Substitutions in a nanobody against a SipW-cognate class signal peptide

The target is a SipW-cognate class signal peptide from Mycobacteriales: MRQVYALAASGLVLGIGATTVAASWVDSTMGDASFRTGTFGIESNVGGGWSSHASSAPGIFTYTPSALLIRPGAFSYGPISLRTVPVSPAASVTLQAATVAGDSTLASALRYRVVKSTTCDASAFSTGTPQFVVGSATVFLSLSTGSAVGAIALPAGGASPGAAVALCFEISLPGTSANWSNSALIGKTATPTWQFSATP

The starting nanobody, numbered sequentially rather than by an antibody scheme, is: QVQLQESGGGLVQAGGSLRLSCAASGSTFSIDFMGWYRQAPGKEREFVAAIDSGGNTFYADSVKGRFTISRDNAKNTVYLQMNSLKPEDTAVYYCAVSLYYSLLSLYWGQGTQVTVSS

Predicted complex (target, then binder):
């Protein structure tokens, strides 16, 4: 199987007197030559369908969980699935630190874990051998901490999108005596938004 | 609207026991946790104990091992068993409930006096 990269001749088309050279595009799907046009893309799905995040490498996109339970000892669960678009190379995905809208004291007190799981509730973190992306069975991390670089591997896309990787976020305000006693947390809100960074 | 009625306060000697009750009525469908706070004269109100609808319990460090919180979900009632009482436990004890898993919607009772004499 041969891959031939076609170079797109770039030219500013000014409408008068401009000459551009168009590169030929050939996509081989039969095990012979394959032409790639630099189509790198990630789709995400939070339960309502797949959304494209067309971007250059690295691919940057965000995730904001929809409903958080914010009192000491509560856990909130946010599912998100990722996949490559058709014809995309495999992707190495890193979860970056969250940015948080709302109260900074509450934001600093929040903790989270992330696992690879198609189930997104408490059982995803406790049954079997959970595949942690962030944290561990006993360790929750601050929202200012992301995953290891490339912690999420997405298979390449072919004629169809790549195989999906399902993630489950577990977000909590820890049920510690300090958090229960901290009146600065009462009446506050915080909305975290995580950034994913994907590279081919 | 949620309404809270505390009972069970009183005067007790150090080393003694009391059991507080708080019954919730009204729009109780969404009650998440029930708990107890206390306020001594001249001090800020402080957390004592909480129990959520699943039975998970939380205690202030100063009362761990001496106080036990429990809950009857069918009656929307929370109980605080206070053993080995100390003069430092003297305070007005307030029942608190939250709705919708949020500290945004705390409802408070009127309080019940606990006095521990030395």
């Amino acid at each position: 199987m041969r891959q031939v990269y076609a170079l797109a001749a770039s030219g500013l088309v000014l409408g008068i007197g401009a000459t551009t050279v168009a590169a030929s595009w050939v996509d081989s799907t039969m095990g012979d030559a394959s032409f790639r046009t630099g189509t790198f893309g990630i789709e995400s799905n939070v339960g309502g369908g797949w959304s494209s995040h067309a971007s250059s490498a690295p691919g940057i996109f965000t995730y904001t969980p929809s409903a958080l339970l914010i009192r000491p000892g509560a856990f909130s669960y946010g599912p998100i699935s990722l996949r490559t678009v058709p014809v995309s190379p495999a992707a190495s995905v890193t979860l970056q630190a969250a940015t948080v809208a709302g109260d900074s004291t509450l934001a600093s007190a929040l903790r989270y874990r992330v696992v690879k799981s198609t189930t997104c509730d408490a059982s995803a973190f406790s049954t079997g051998t959970p595949q942690f992306v962030v944290g561990s069975a006993t360790v929750f991390l601050s929202l200012s901490t992301g995953s290891a670089v490339g912690a999420i591997a997405l298979p390449a896309g072919g004629a169809s999108p790549g195989a999906a990787v399902a993630l489950c976020f577990e977000i909590s305000l820890p049920g510690t005596s300090a958090n229960w006693s901290n009146s600065a947390l009462i009446g506050k809100t915080a909305t975290p938004t995580w950034q994913f960074s994907a590279t081919p | 609207q949620v309404q809270l009625q505390e009972s069970g306060g009183g005067l007790v000697q150090a080393g003694g026991s009391l059991r507080l009750s708080c019954a919730a009525s009204g729009s109780t469908f969404s009650i998440d946790f029930m708990g107890w706070y206390r306020q001594a004269p001249g001090k800020e109100r402080e957390f004592v104990a909480a129990i959520d609808s699943g039975g998970n319990t939380f205690y202030a460090d100063s009362v761990k091992g001496r106080f036990t919180i429990s809950r009857d979900n069918a009656k929307n009632t929370v109980y605080l068993q206070m053993n080995s009482l100390k003069p430092e436990d003297t305070a007005v004890y307030y029942c608190a409930v939250s709705l919708y898993y949020s500290l945004l919607s705390l409802y408070w009772g009127q309080g019940t006096q606990v006095t521990v004499s030395s």

All structures and effects on binding here are estimates from a structure prediction model, and none has been measured.

The nanobody's Phe58, in CDR2, rests against target Gly73, Gly175 and Trp180, while its Tyr100 and Tyr101, in CDR3, make no steady contact. Is Phe58Val+Tyr100Leu+Tyr101Asn beneficial, detrimental or neutral? It is predicted to be strongly detrimental, and the starting design remains the baseline. The mutant cannot be placed reliably on the target. Valine may be too small to cover the surface under the ring, though three simultaneous substitutions leave the blame uncertain.

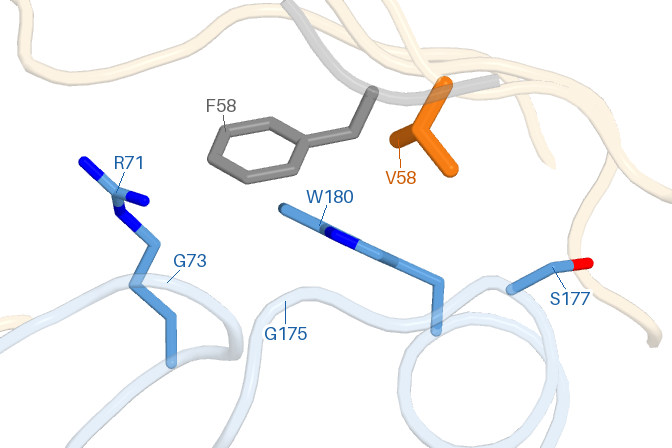
Phe58Val is shown with the old side chain gray, the new one orange, and target Arg71, Gly73, Gly175, Ser177 and Trp180 blue. Dashes in these pictures mark polar contacts in a single prediction; the discussion ignores those that don't recur across predictions.

Asp52, also in CDR2, forms a salt bridge with target Arg71. Is binding preserved in the Asp52Ser mutant? No, predicted binding is greatly reduced, and aspartate stays. No convincing complex emerges, probably because a short, uncharged serine cannot replace a carboxylate next to the positive arginine.

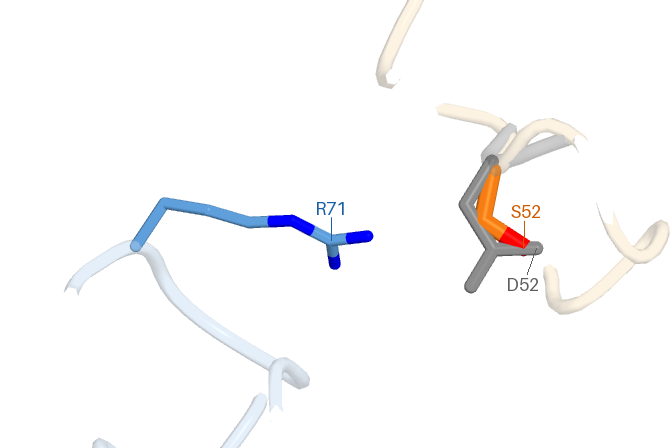
Asp52Ser is overlaid on the baseline pose beside target Arg71.

Phe33, in CDR1, lies against target Trp180. Does Phe33Ala raise, lower or preserve binding? It raises predicted binding, and this mutant becomes the baseline. Alanine only grazes target Arg71 and Trp180, but framework Tyr37 gains a hydrogen bond to the backbone of that tryptophan, and framework Phe47 reaches target Ser177. In CDR3, Leu104 trades target Thr189 for Arg71, and Leu106 loosens from target Ile186. Removing the bulky ring plausibly lets the framework settle closer.

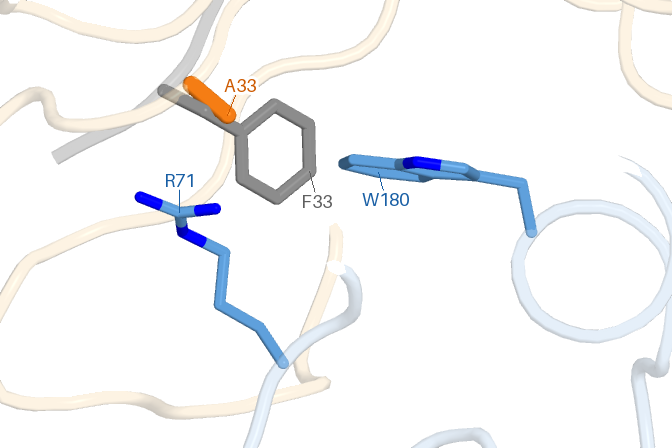
Phe33Ala is shown with target Arg71 and Trp180.

Its CDR1 neighbor Asp32 also makes a salt bridge with target Arg71. Which label suits Asp32Asn: beneficial, detrimental or neutral? Detrimental, by a wide predicted margin, so the baseline stands. The mutant has no dependable pose. Asparagine keeps nearly the shape of aspartate, which suggests that the charge is what matters here.

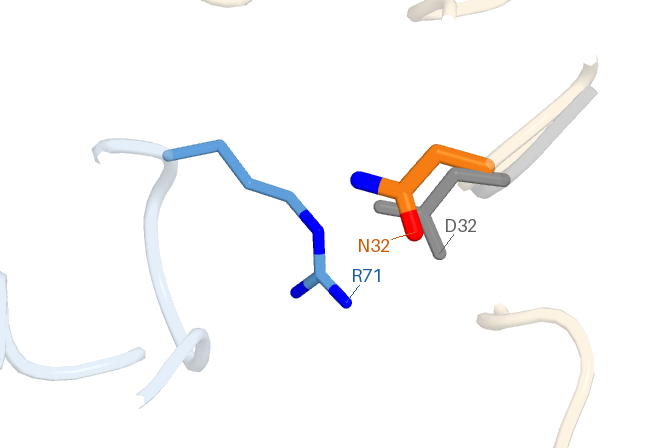
Asp32Asn is overlaid on the baseline pose next to target Arg71.

Leu104, in CDR3, now nestles among target Ile70, Arg71, Pro72, Leu173, Leu185 and Ile186, with a backbone-to-backbone hydrogen bond to target Gly187. Does binding hold up in Leu104Asp? No, it is predicted to fall, and leucine is retained. Aspartate merely brushes target Ile186 and Gly187, and framework Phe47 loses target Ser177. A charged group that prefers water is probably a poor match for this largely hydrophobic patch.

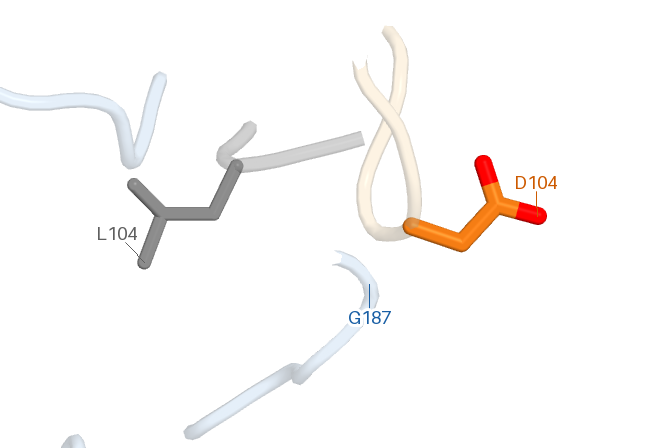
Leu104Asp is shown near target Gly187, with the baseline overlaid on the mutant's pose.

The nanobody's Ala33 lightly touches target Arg71 and Trp180, its Ala50 sits against that tryptophan, and its Leu104 occupies the hydrophobic patch. Will Ala33Gln+Ala50Leu+Leu104Asn raise, lower or preserve binding? It lowers computed binding sharply and is dropped. No reliable arrangement is found. Larger side chains may crowd the tryptophan, and polar asparagine may suit the patch badly, but these effects cannot be separated.

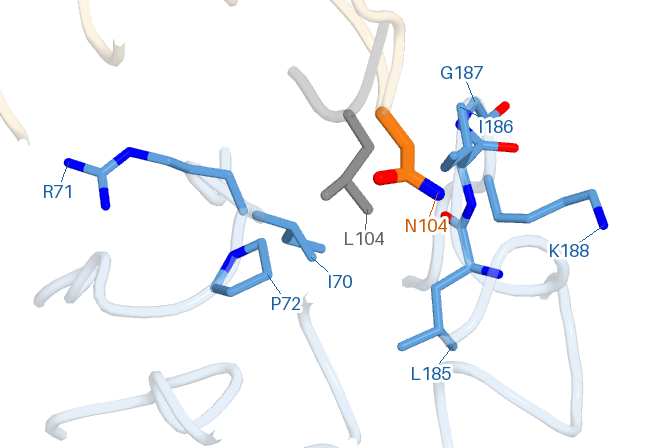
Leu104Asn is overlaid on the baseline pose among target Ile70, Arg71, Pro72 and Leu185 through Lys188.

Gly54 and Asn56, in CDR2, have no steady target partner, and Leu106, in CDR3, just reaches target Ile186. Would you call Gly54Asp+Asn56Glu+Leu106Arg beneficial, detrimental or neutral? The prediction is beneficial, and all three enter the baseline. Arg106 lies against target Ile186, while the new acidic residues make no steady contact. The backbone of nanobody Tyr59 gains a hydrogen bond to target Ser177, although nanobody Leu104 loses its packing with target Arg71, Pro72 and Ile186. Arginine's long hydrocarbon stem may suit the isoleucine while leaving its charge in water, but no single substitution can claim the gain.

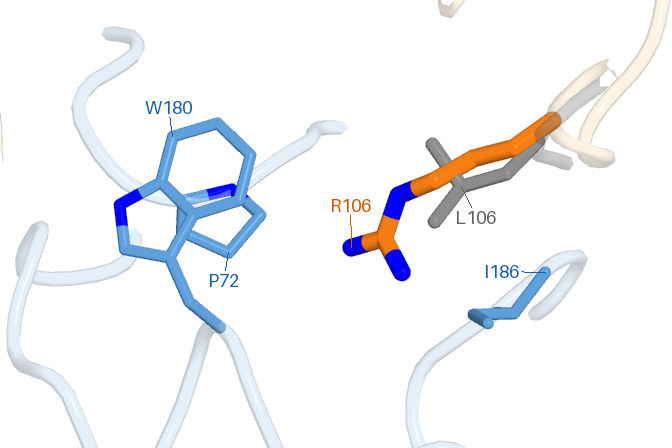
Leu106Arg is shown with target Pro72, Trp180 and Ile186, with the baseline overlaid on the mutant's pose.

The nanobody's Tyr100 still has no consistent contact with the target. Is binding preserved with Tyr100Leu alone? Yes, it is essentially preserved in the prediction, and the baseline is unchanged. Leucine finds no partner either, which likely explains the indifference.

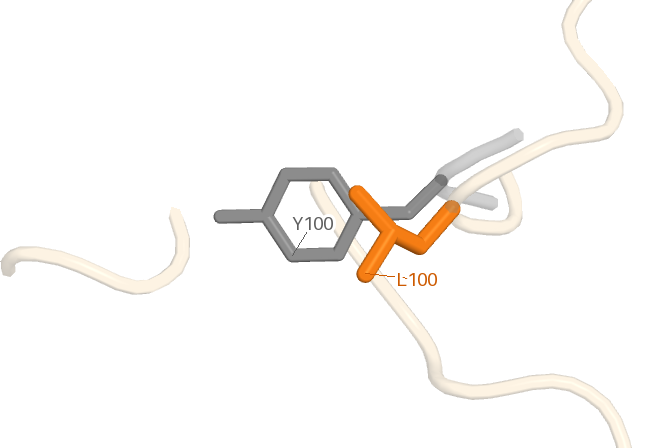
Tyr100Leu is shown with no target residue near enough to draw.

Return to nanobody Asp52 and its salt bridge with target Arg71. Does Asp52Glu strengthen binding, weaken it or leave it alone? It weakens modelled binding greatly, so aspartate stays. The mutant yields no trustworthy pose. Glutamate keeps the charge but adds a methylene group, so this position appears sensitive to length as well.

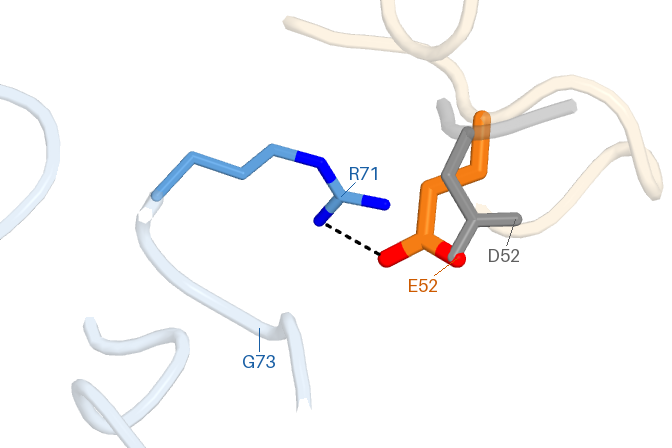
Asp52Glu is shown with target Arg71 and Gly73.

The nanobody's Asp32 and Asp52 both pair with target Arg71, whereas Leu103, in CDR3, has no steady contact. Is Asp32Tyr+Asp52Glu+Leu103Gln helpful, harmful or neutral? It is predicted to be very harmful and is set aside. Again the complex is too uncertain to describe. Asp52Glu was damaging by itself, and removing the other aspartate's charge probably adds to the trouble. The glutamine's effect is unknown.

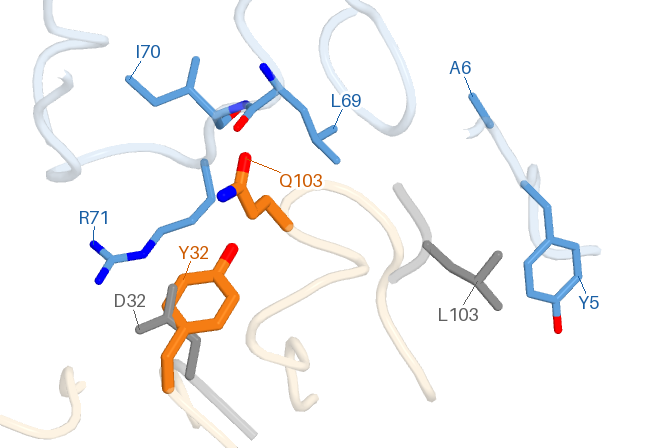
Leu103Gln and Asp32Tyr are overlaid on the baseline pose with target Tyr5, Ala6, Leu69, Ile70 and Arg71.

Ser98, in CDR3, makes only glancing contact with target Arg71. Is binding preserved in Ser98Trp? Preserved and improved, according to the prediction, and tryptophan joins the baseline. Its ring lies against both target Arg71 and Trp180. A broad aromatic surface suits both arginine and another tryptophan, and it likely fills space that serine left empty.

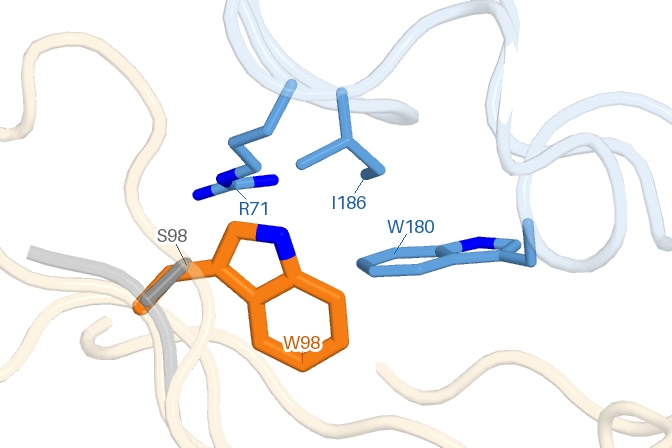
Ser98Trp is shown with target Arg71, Trp180 and Ile186.

The nanobody's Tyr101 has no steady target partner. Does Tyr101Asn raise, lower or preserve binding? It preserves predicted binding, and the baseline keeps tyrosine. Asparagine makes no steady contact either. Since both tyrosine substitutions from the first mutant are tolerated singly, suspicion there falls on Phe58Val, although it has not been isolated and the baseline has since changed.

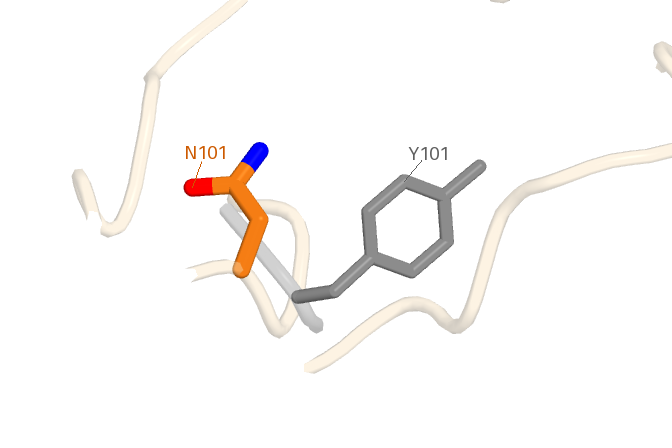
Tyr101Asn is shown with no target residue close enough to include.

The nanobody's Asp32 pairs with target Arg71, its Leu104 now rests on target Leu69, Ile70 and Arg71, and its Arg106 meets target Ile186. Is Asp32Val+Leu104Ile+Arg106Phe beneficial, detrimental or neutral? It is computed to be strongly detrimental and is not kept. Isoleucine and phenylalanine retain their predecessors' partners, while valine touches target Arg71 without a salt bridge. Nanobody Ala33 and Trp98 lose their packing on that arginine, and nanobody Leu103 loses target Leu69, though the backbone of framework Phe47 gains a hydrogen bond to target Ser181. Given Asp32Asn, the missing charge is the likeliest cause, but the other substitutions may contribute.

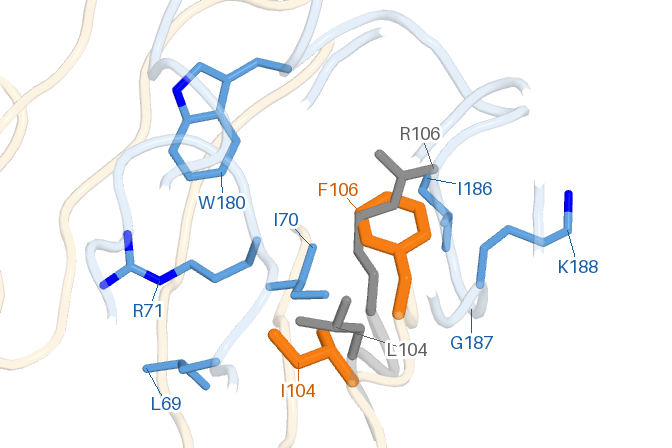
Leu104Ile and Arg106Phe are shown with target Leu69 through Arg71, Trp180 and Ile186 through Lys188.

Phe29 in CDR1, and Tyr100 and Ser102 in CDR3, all lack steady target contacts. Is binding maintained in Phe29Tyr+Tyr100Leu+Ser102Pro? Yes, predicted binding is about the same, and the baseline stays. The new tyrosine remains without a partner, the leucine skims target Leu69 and Arg71, and the proline skims target Leu69. Meanwhile nanobody Phe47 and Trp98 lose their packing with target Ser181 and Arg71, respectively, and nanobody Tyr59 loses its hydrogen bond to target Ser177. The contacts do not explain why these losses cost so little.

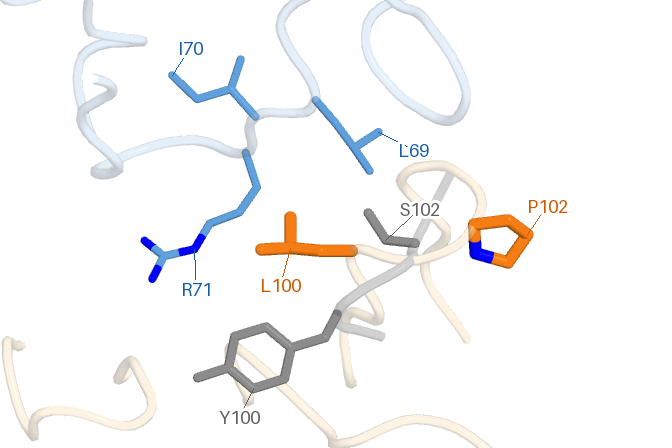
Tyr100Leu and Ser102Pro are shown with target Leu69, Ile70 and Arg71, with the baseline overlaid on the mutant's pose.

The nanobody's Ala50 touches target Trp180, its Trp98 spans target Arg71 and Trp180, and its Leu104 covers target Leu69 through Arg71. Does Ala50Asp+Trp98Leu+Leu104Met raise, lower or preserve binding? It lowers expected binding greatly, and none of it is carried forward. No credible pose results. Placing a charge against the target's tryptophan and removing an aromatic ring are both plausible causes, though neither is tested alone.

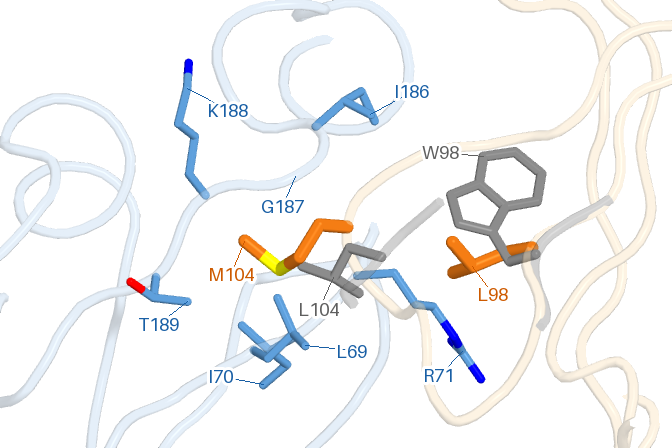
Leu104Met and Trp98Leu are overlaid on the baseline pose with target Leu69 through Arg71 and Ile186 through Thr189.

With Trp98 in the baseline, nanobody Asp52 only brushes target Arg71. In this setting, is Asp52Glu beneficial, detrimental or neutral? It is again predicted to be strongly detrimental, and aspartate remains. Glutamate does lie against target Arg71 and form a salt bridge, but the pose shifts. Nanobody Tyr37 meets target Ile186 and gives up its hydrogen bond to target Trp180, while nanobody Phe47 and Phe58 lose target Ser177 and Gly73, respectively. The longer side chain seems to win its salt bridge at the expense of the surrounding fit.

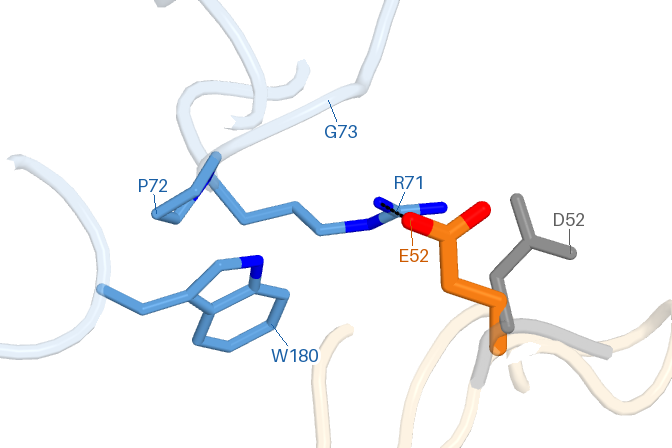
Asp52Glu is shown with target Arg71, Pro72, Gly73 and Trp180.

The best design overall carries Phe33Ala+Gly54Asp+Asn56Glu+Ser98Trp+Leu106Arg. Its interface is confidently modelled, and it is predicted to bind far better than the starting nanobody. Its sequence is: QVQLQESGGGLVQAGGSLRLSCAASGSTFSIDAMGWYRQAPGKEREFVAAIDSDGETFYADSVKGRFTISRDNAKNTVYLQMNSLKPEDTAVYYCAVWLYYSLLSRYWGQGTQVTVSS

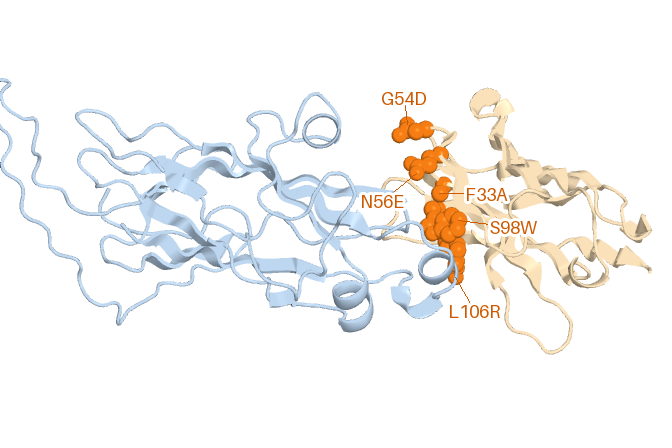
The final complex is shown with the target pale blue, the nanobody pale orange and the side chains that differ from the start as orange spheres.

What, then, does this target want from a binder? The predictions favor a close fit around target Arg71 and Trp180. Beside the arginine, they favor aspartate at nanobody positions 32 and 52, apparently for charge at the first and for both charge and short reach at the second. Tryptophan at nanobody position 98 touches both target residues. Around the target's tryptophan, the favored design combines small Ala33 and Ala50 with aromatic Tyr37, Phe47 and Phe58, although of these only Ala33 is supported by a single substitution.

In CDR3, the predictions favor hydrophobic leucine at 104 against target Leu69 through Arg71, and they accommodate arginine at 106 against target Ile186, while nanobody positions 100 and 101 tolerate the changes tried. They argue against neutralizing either aspartate, lengthening the one at 52, restoring a bulky ring at 33 or placing an acidic side chain at 104.